# Minibinder mutations against a transglycosylase SLT domain-containing protein

Target sequence: MSLVRMLTLMLLFISGPSAASDIPEMYLQVAEEQDVPAKLFYAIILNESRSTNKHINRVLPWPWTINHRGTPHFFHNRAAAYRFARQLVESGDYQFDVGLGQMNWRWHRHRFSDLGDALDPYMNLTASAAHLREQYERPECNSWDLAIGCYHRPAQKPLDKRIAANYRERVMKLWSNI

Starting binder: DDDPDEFDPDDPDAPSFARRAIGIARSVLELAKAGEITPQSKRMYIAMAQLKAGDDPEVKAIIARLRAE

Predicted starting complex, target first:
Amino acid sequence: MSLVRMLTLMLLFISGPSAASDIPEMYLQVAEEQDVPAKLFYAIILNESRSTNKHINRVLPWPWTINHRGTPHFFHNRAAAYRFARQLVESGDYQFDVGLGQMNWRWHRHRFSDLGDALDPYMNLTASAAHLREQYERPECNSWDLAIGCYHRPAQKPLDKRIAANYRERVMKLWSNI
Amino acid sequence: DDDPDEFDPDDPDAPSFARRAIGIARSVLELAKAGEITPQSKRMYIAMAQLKAGDDPEVKAIIARLRAE
């Protein structure tokens, strides 16, 4: 047994449970770069991945996810997700959500050079965090509580406000547990 | 022709968690070989694979290859 392995075991034994937050590094980096609260941003991404929650914390947010008009599609790899999204675009259908941040293509395609970039987890998360920051900077969304709802439904009509409030409630629950 | 591109993560008969982690790691390795993945995304996949399936020998081997790319 190498000295490195012994030191690792000692650190685990001595340190005990040291992680109060299990936020992966990339979420922390993106949140810092885009000036949004990291725990909130991570809670939004967890909410977007919720369709796979079977009461097991082993389900990770899946980067190659396309939600087409309410129907989720989970692809084994980027190439398969890319082909599916490309076929939609070629048919004139831009109404689908892409990747970890579930970025709607009709509204957010300007944030990406192409569909491939939207399927890169880092580029997708960067666009998602930028969107959250932009919502926070709007006068009608100028608190992090309001920005959550605006992230999902930017419009201020009564139906949009109800949908946004339900979304915010779900995200707030996740946020309180991080 | 019978190789579906999709899976249902809520299917109780879906492949085990370790089998999904292998598929992720293999797909990421192909992107890395092609130069089509950001370094940040590669590090994210390695970390996620280690967390969720790090004891699987096939996952360990793929992670080692990913680190070399």

The target is a transglycosylase SLT domain-containing protein from Gammaproteobacteria, possibly just one domain of it. The 69-residue binder lays its N-terminal loop along target residues His73 to His76. Its first helix meets target Trp62, Trp64 and Arg78, while its second reaches target Met26, Leu60 and the stretch from Asp120 to Tyr122.

All structures and binding outcomes here are predicted, not measured. Each candidate carries binder mutations and is compared with the baseline, the best design so far.

## Gln40Arg

Problem: Gln40, in the binder's second helix, rests against target Tyr122. How does arginine fare there?

Solution: The candidate scores far below the baseline and is set aside. No reliable binding pose emerges, so contacts cannot explain the loss, though the added length or charge may be poorly tolerated.

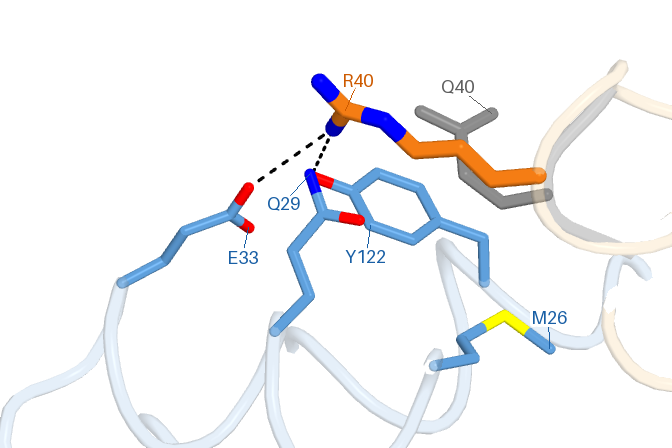
Gln40Arg is shown with the old side chain in gray, the new in orange, and target Met26, Gln29, Glu33 and Tyr122 in blue. In every panel, a dashed line is a polar contact in that particular model; the text counts only contacts that most of the models share.

## Ser27Thr

Problem: Ser27, in the binder's first helix, touches target Trp64 and Asn77 and hydrogen-bonds to the His76 backbone. What does threonine's extra methyl group do?

Solution: Threonine is far inferior by the score, and serine stays. The binder can no longer be placed with confidence, perhaps because a branched side chain crowds a close approach to the target.

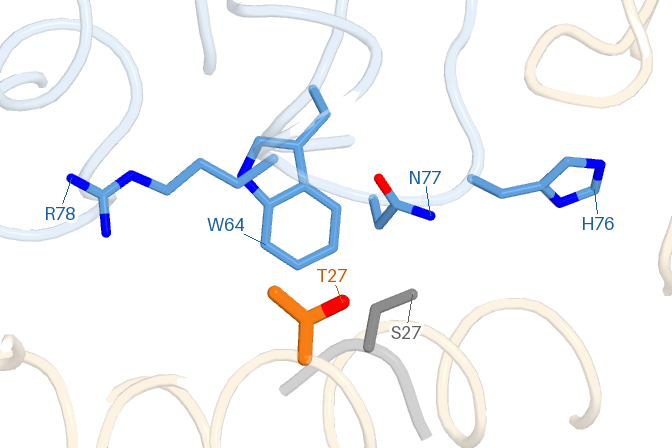
Ser27Thr is shown with target Trp64, His76, Asn77 and Arg78.

## Lys52Tyr

Problem: Lys52, in the binder's second helix, only grazes target Asn57. What happens when an aromatic ring replaces its flexible, charged chain?

Solution: This candidate scores far above the baseline and replaces it. Binder Tyr52 lies against target Leu60 and Trp62 and hydrogen-bonds to the backbone of Leu60 and Pro61. The ring probably suits this nonpolar patch better than lysine does.

The pose also shifts. Binder Phe17 now meets target Thr52 and Asn53, and binder Arg20 hydrogen-bonds to target Ser51. In exchange, binder Ser27, Val28 and Glu36 lose their respective interactions with target Asn77, Trp64 and Arg78.

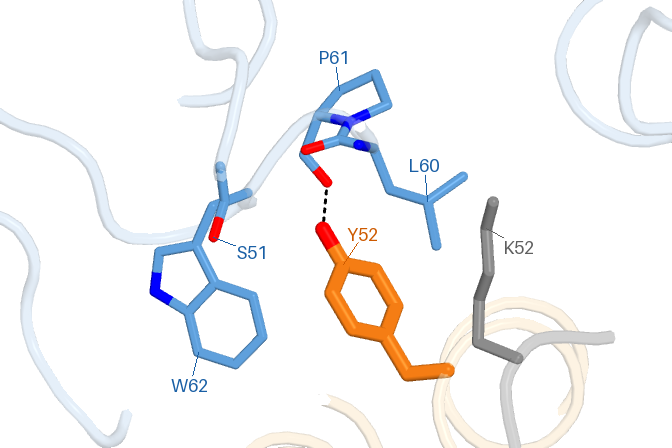
Lys52Tyr is shown with target Ser51, Leu60, Pro61 and Trp62, with the old binder laid onto the new pose.

## Met44Thr

Problem: Met44, in the binder's second helix, contacts target Met26, Pro121, Tyr122 and Leu125. Does a shorter, more polar threonine make a difference?

Solution: The two designs score about the same, so the baseline stands. Threonine loses target Leu125 but keeps the other partners, which suggests that methionine's full reach is unnecessary.

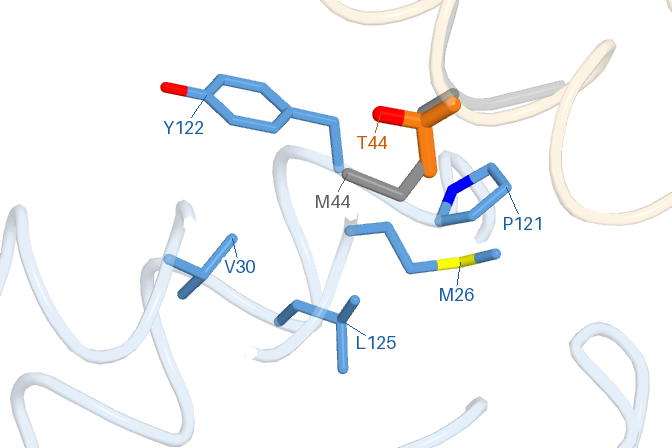
Met44Thr is shown with target Met26, Val30, Pro121, Tyr122 and Leu125.

## Gly23Asn

Problem: Gly23, in the binder's first helix, makes only glancing contact with target Trp64, His76 and Asn77. What comes of adding an amide side chain?

Solution: Asparagine is superior by the score and joins the baseline. It settles against target His76, plausibly filling space that glycine leaves open. Elsewhere, hydrogen bonds appear between the binder's Glu6 backbone and target His76, and between binder Tyr52 and target Ser51. Binder Ser27 loses its bond to the backbone of target Arg78.

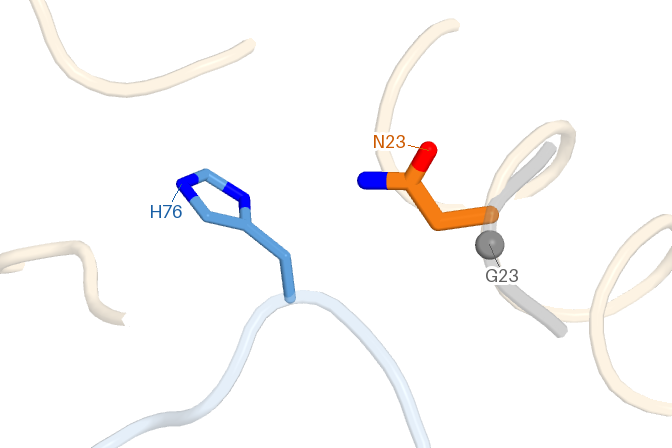
Gly23Asn is shown with target His76.

## Phe7Ala + Leu31Arg

Problem: Binder loop residue Phe7 touches target Trp62, Phe74, Phe75 and His76, and its backbone pairs with that of Phe74. Binder Leu31, in the first helix, leans on target Arg78. How do alanine and arginine fare together?

Solution: The pair scores far below the baseline and is dropped. Binder Ala7 keeps the backbone hydrogen bond but loses target Trp62 and Phe75, and neighboring loop residues lose contacts too. Binder Arg31 forms a salt bridge with target Asp120 but sits against the like-charged Arg78. Lost aromatic packing, repulsion or both could be responsible.

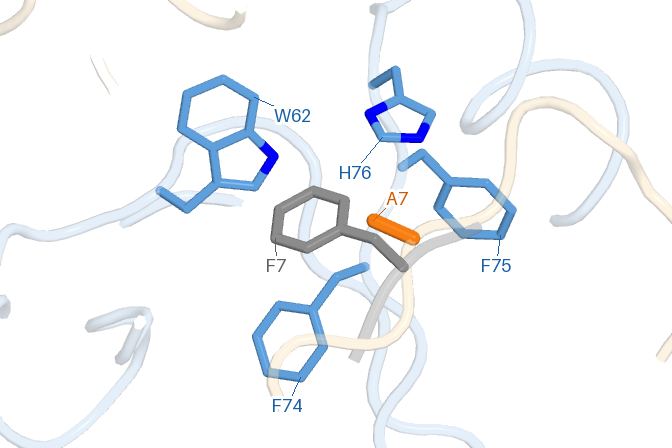
Phe7Ala is shown with target Trp62, Phe74, Phe75 and His76.

## Ser27Met

Problem: In the current baseline, binder Ser27 sits against target Trp64. How does a long, unbranched methionine compare?

Solution: It is inferior by the score, so serine remains. Methionine still touches target Trp64 without adding a partner, while binder Glu6, Asp10 and Pro12 lose interactions with target His76, Lys54 and His55, respectively. Together with the threonine result, this suggests limited room at this position.

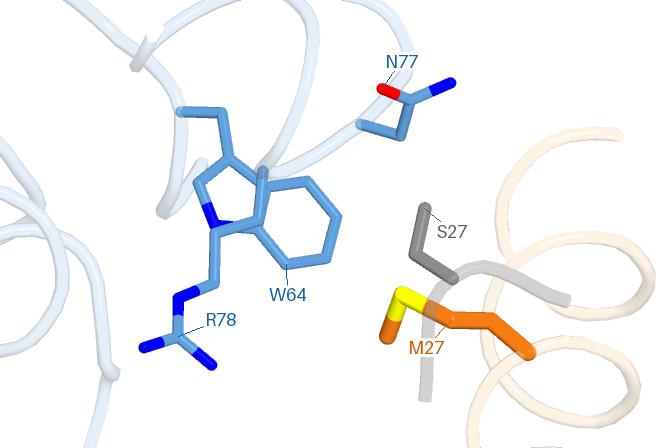
Ser27Met is shown with target Trp64, Asn77 and Arg78.

## Ile24Lys + Leu51Tyr

Problem: Ile24, in the binder's first helix, contacts target Trp62 and Trp64. Leu51, in its second helix, contacts target Pro24. What follows when they become lysine and tyrosine?

Solution: The candidate is far inferior by the score, and neither mutation is kept. There is no dependable pose to inspect. A charge beside the tryptophans may be costly, or tyrosine may be too bulky, but the effects cannot be separated.

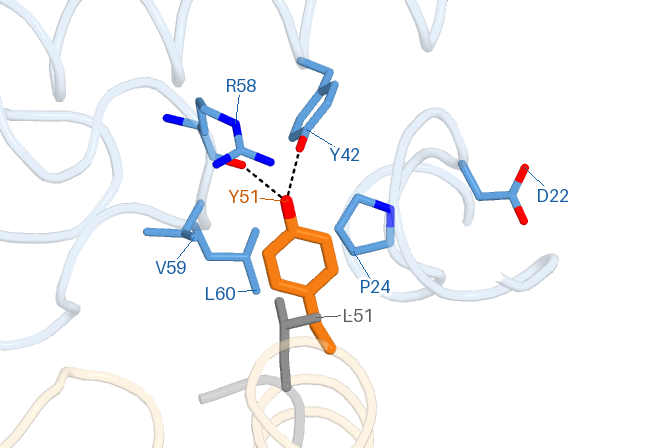
Leu51Tyr is shown with target Asp22, Pro24, Tyr42, Arg58, Val59 and Leu60.

## Leu31Tyr

Problem: Binder Leu31 lies against target Arg78. How does an aromatic side chain do in its place?

Solution: Tyrosine scores below the baseline, which keeps leucine. The contact with target Arg78 persists, and binder Tyr45 even gains a hydrogen bond to that arginine. These contacts do not account for the decline.

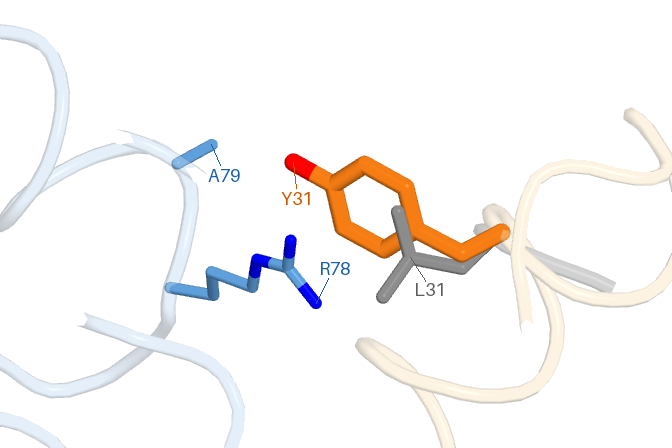
Leu31Tyr is shown with target Arg78 and Ala79.

## Tyr52Phe

Problem: Binder Tyr52 touches target Leu60 and Trp62 and hydrogen-bonds to target Ser51 and the backbone of Leu60 and Pro61. What does removing its hydroxyl do?

Solution: The score is essentially unchanged, and tyrosine stays. Phenylalanine gives up the hydrogen bonds but preserves the packing, so the ring appears to supply most of this position's value. Hydrogen bonds can add little overall when they merely replace bonds to water.

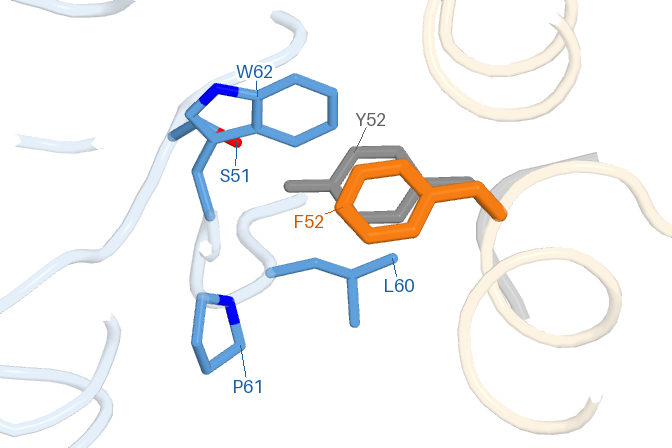
Tyr52Phe is shown with target Ser51, Leu60, Pro61 and Trp62.

## Met44Thr + Tyr52Phe

Problem: Binder Met44 now contacts target Met26, Pro121 and Tyr122, while binder Tyr52 packs and hydrogen-bonds around target Leu60. What happens when both are trimmed at once?

Solution: The candidate scores about level with the baseline and is not adopted. Both positions keep their packing partners, and the tyrosine's hydrogen bonds again seem dispensable.

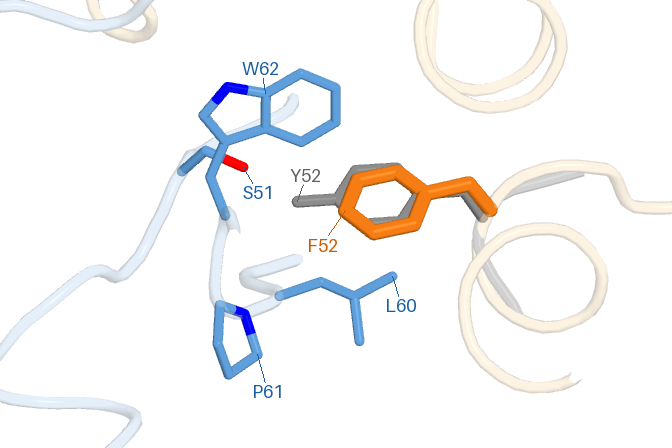
Tyr52Phe, from the paired mutations, is shown with target Ser51, Leu60, Pro61 and Trp62.

## Val28Gly + Met44Thr

Problem: Val28, in the binder's first helix, has no consistent target contact in the baseline. Binder Met44 touches target Met26, Pro121 and Tyr122. How do glycine and threonine fare together?

Solution: The pair is superior by the score, and both mutations enter the baseline. Glycine also lacks a consistent partner, and threonine keeps methionine's, so the contacts leave the gain unexplained. The earlier neutral results with Met44Thr hint at a role for Val28Gly or the combination, but Val28Gly is not tested alone.

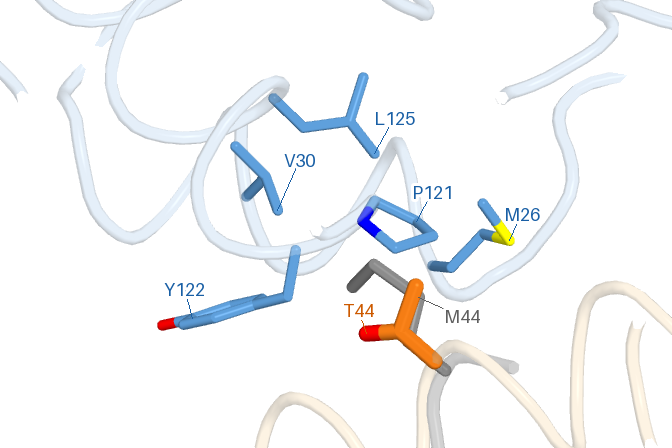
Met44Thr is shown with target Met26, Val30, Pro121, Tyr122 and Leu125.

## Asp10Glu + Leu31Val

Problem: Binder loop residue Asp10 hydrogen-bonds to target Thr52, and binder Leu31 meets target Arg78. What results from lengthening the first and shortening the second?

Solution: The score hardly moves, and the baseline holds. Both interactions survive, and glutamate adds a salt bridge with target Lys54. That bridge may be worth little on a flexible loop, or the mutations may offset each other.

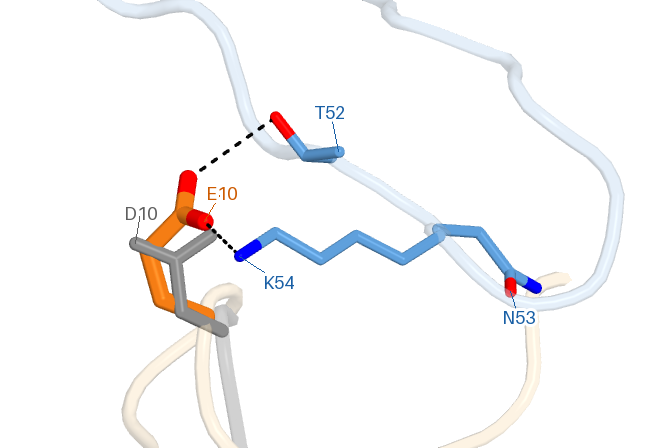
Asp10Glu is shown with target Thr52, Asn53 and Lys54.

## Leu31Met

Problem: How does a flexible methionine compare with binder Leu31 as a neighbor for target Arg78?

Solution: They are about equal by the score, so leucine is retained. Methionine maintains the contact, while binder Met48 loses touch with target Pro121. Position 31 seems to accept several nonaromatic, nonpolar shapes.

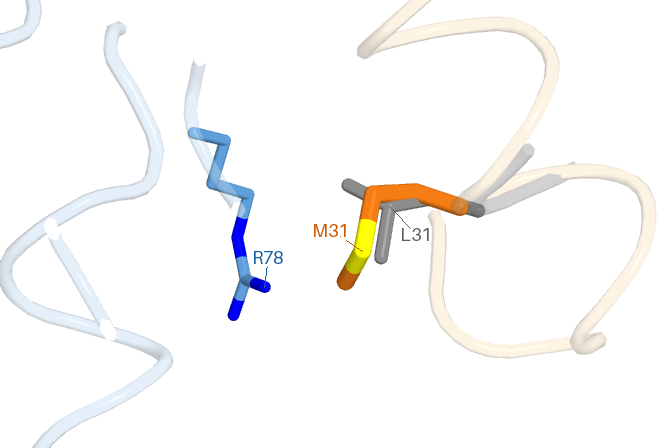
Leu31Met is shown with target Arg78.

## Glu6Tyr

Problem: Binder loop residue Glu6 rests on target His73 and Phe75, hydrogen-bonding to His73 and, through its own backbone, to target His76. What does tyrosine change?

Solution: The candidate scores on a par with the baseline, and glutamate stays. Tyrosine loses those hydrogen bonds but touches target His73, Phe74 and Phe75, and binder Asp5 also reaches target Phe75. Added packing may balance the lost polar interactions.

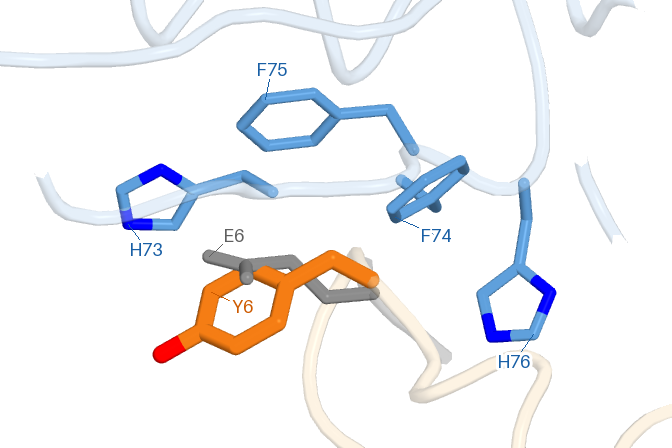
Glu6Tyr is shown with target His73, Phe74, Phe75 and His76.

## Gly23Asn + Val28Gly + Met44Thr + Lys52Tyr

The best design overall carries these four mutations. It scores far above the starting binder, and its interface is predicted with confidence.

Final binder: DDDPDEFDPDDPDAPSFARRAINIARSGLELAKAGEITPQSKRTYIAMAQLYAGDDPEVKAIIARLRAE

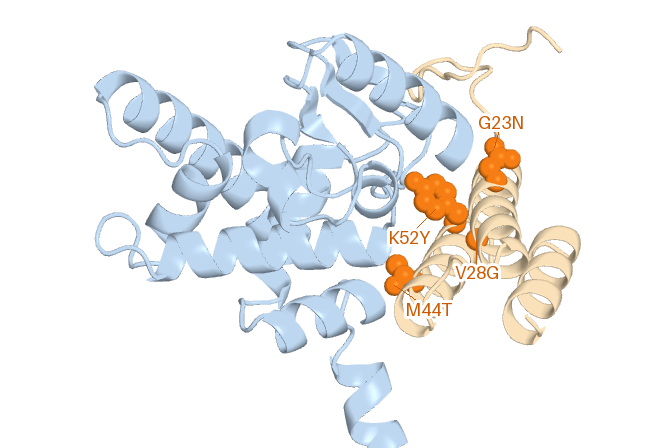
The whole final complex is shown with the target in pale blue, the binder in pale orange, and side chains that differ from the start as orange spheres.

## What this target wants from a binder

The predictions most clearly favor an aromatic ring at binder position 52, either tyrosine or phenylalanine, against target Leu60 and Trp62. In the first helix, they favor binder Asn23 beside target His76, a small Ser27 against target Trp64, and a medium-sized nonpolar residue at 31 against target Arg78. Binder Gly28 and Thr44 are favored as a pair, for reasons the contacts do not reveal.

The modelled interface also rests on backbone pairing between the binder's loop and target Phe74 and His76, and on binder Phe7 and Ile24 packing among the target's aromatic residues. Keeping those two hydrophobic looks prudent, although each is changed only alongside another mutation. Binder positions 6 and 10 appear more tolerant.

The predictions disfavor threonine or methionine at binder position 27, tyrosine at 31 and arginine at 40, as well as Phe7Ala + Leu31Arg and Ile24Lys + Leu51Tyr. Overall, they seem to reward well-fitted packing more than extra hydrogen bonds or salt bridges.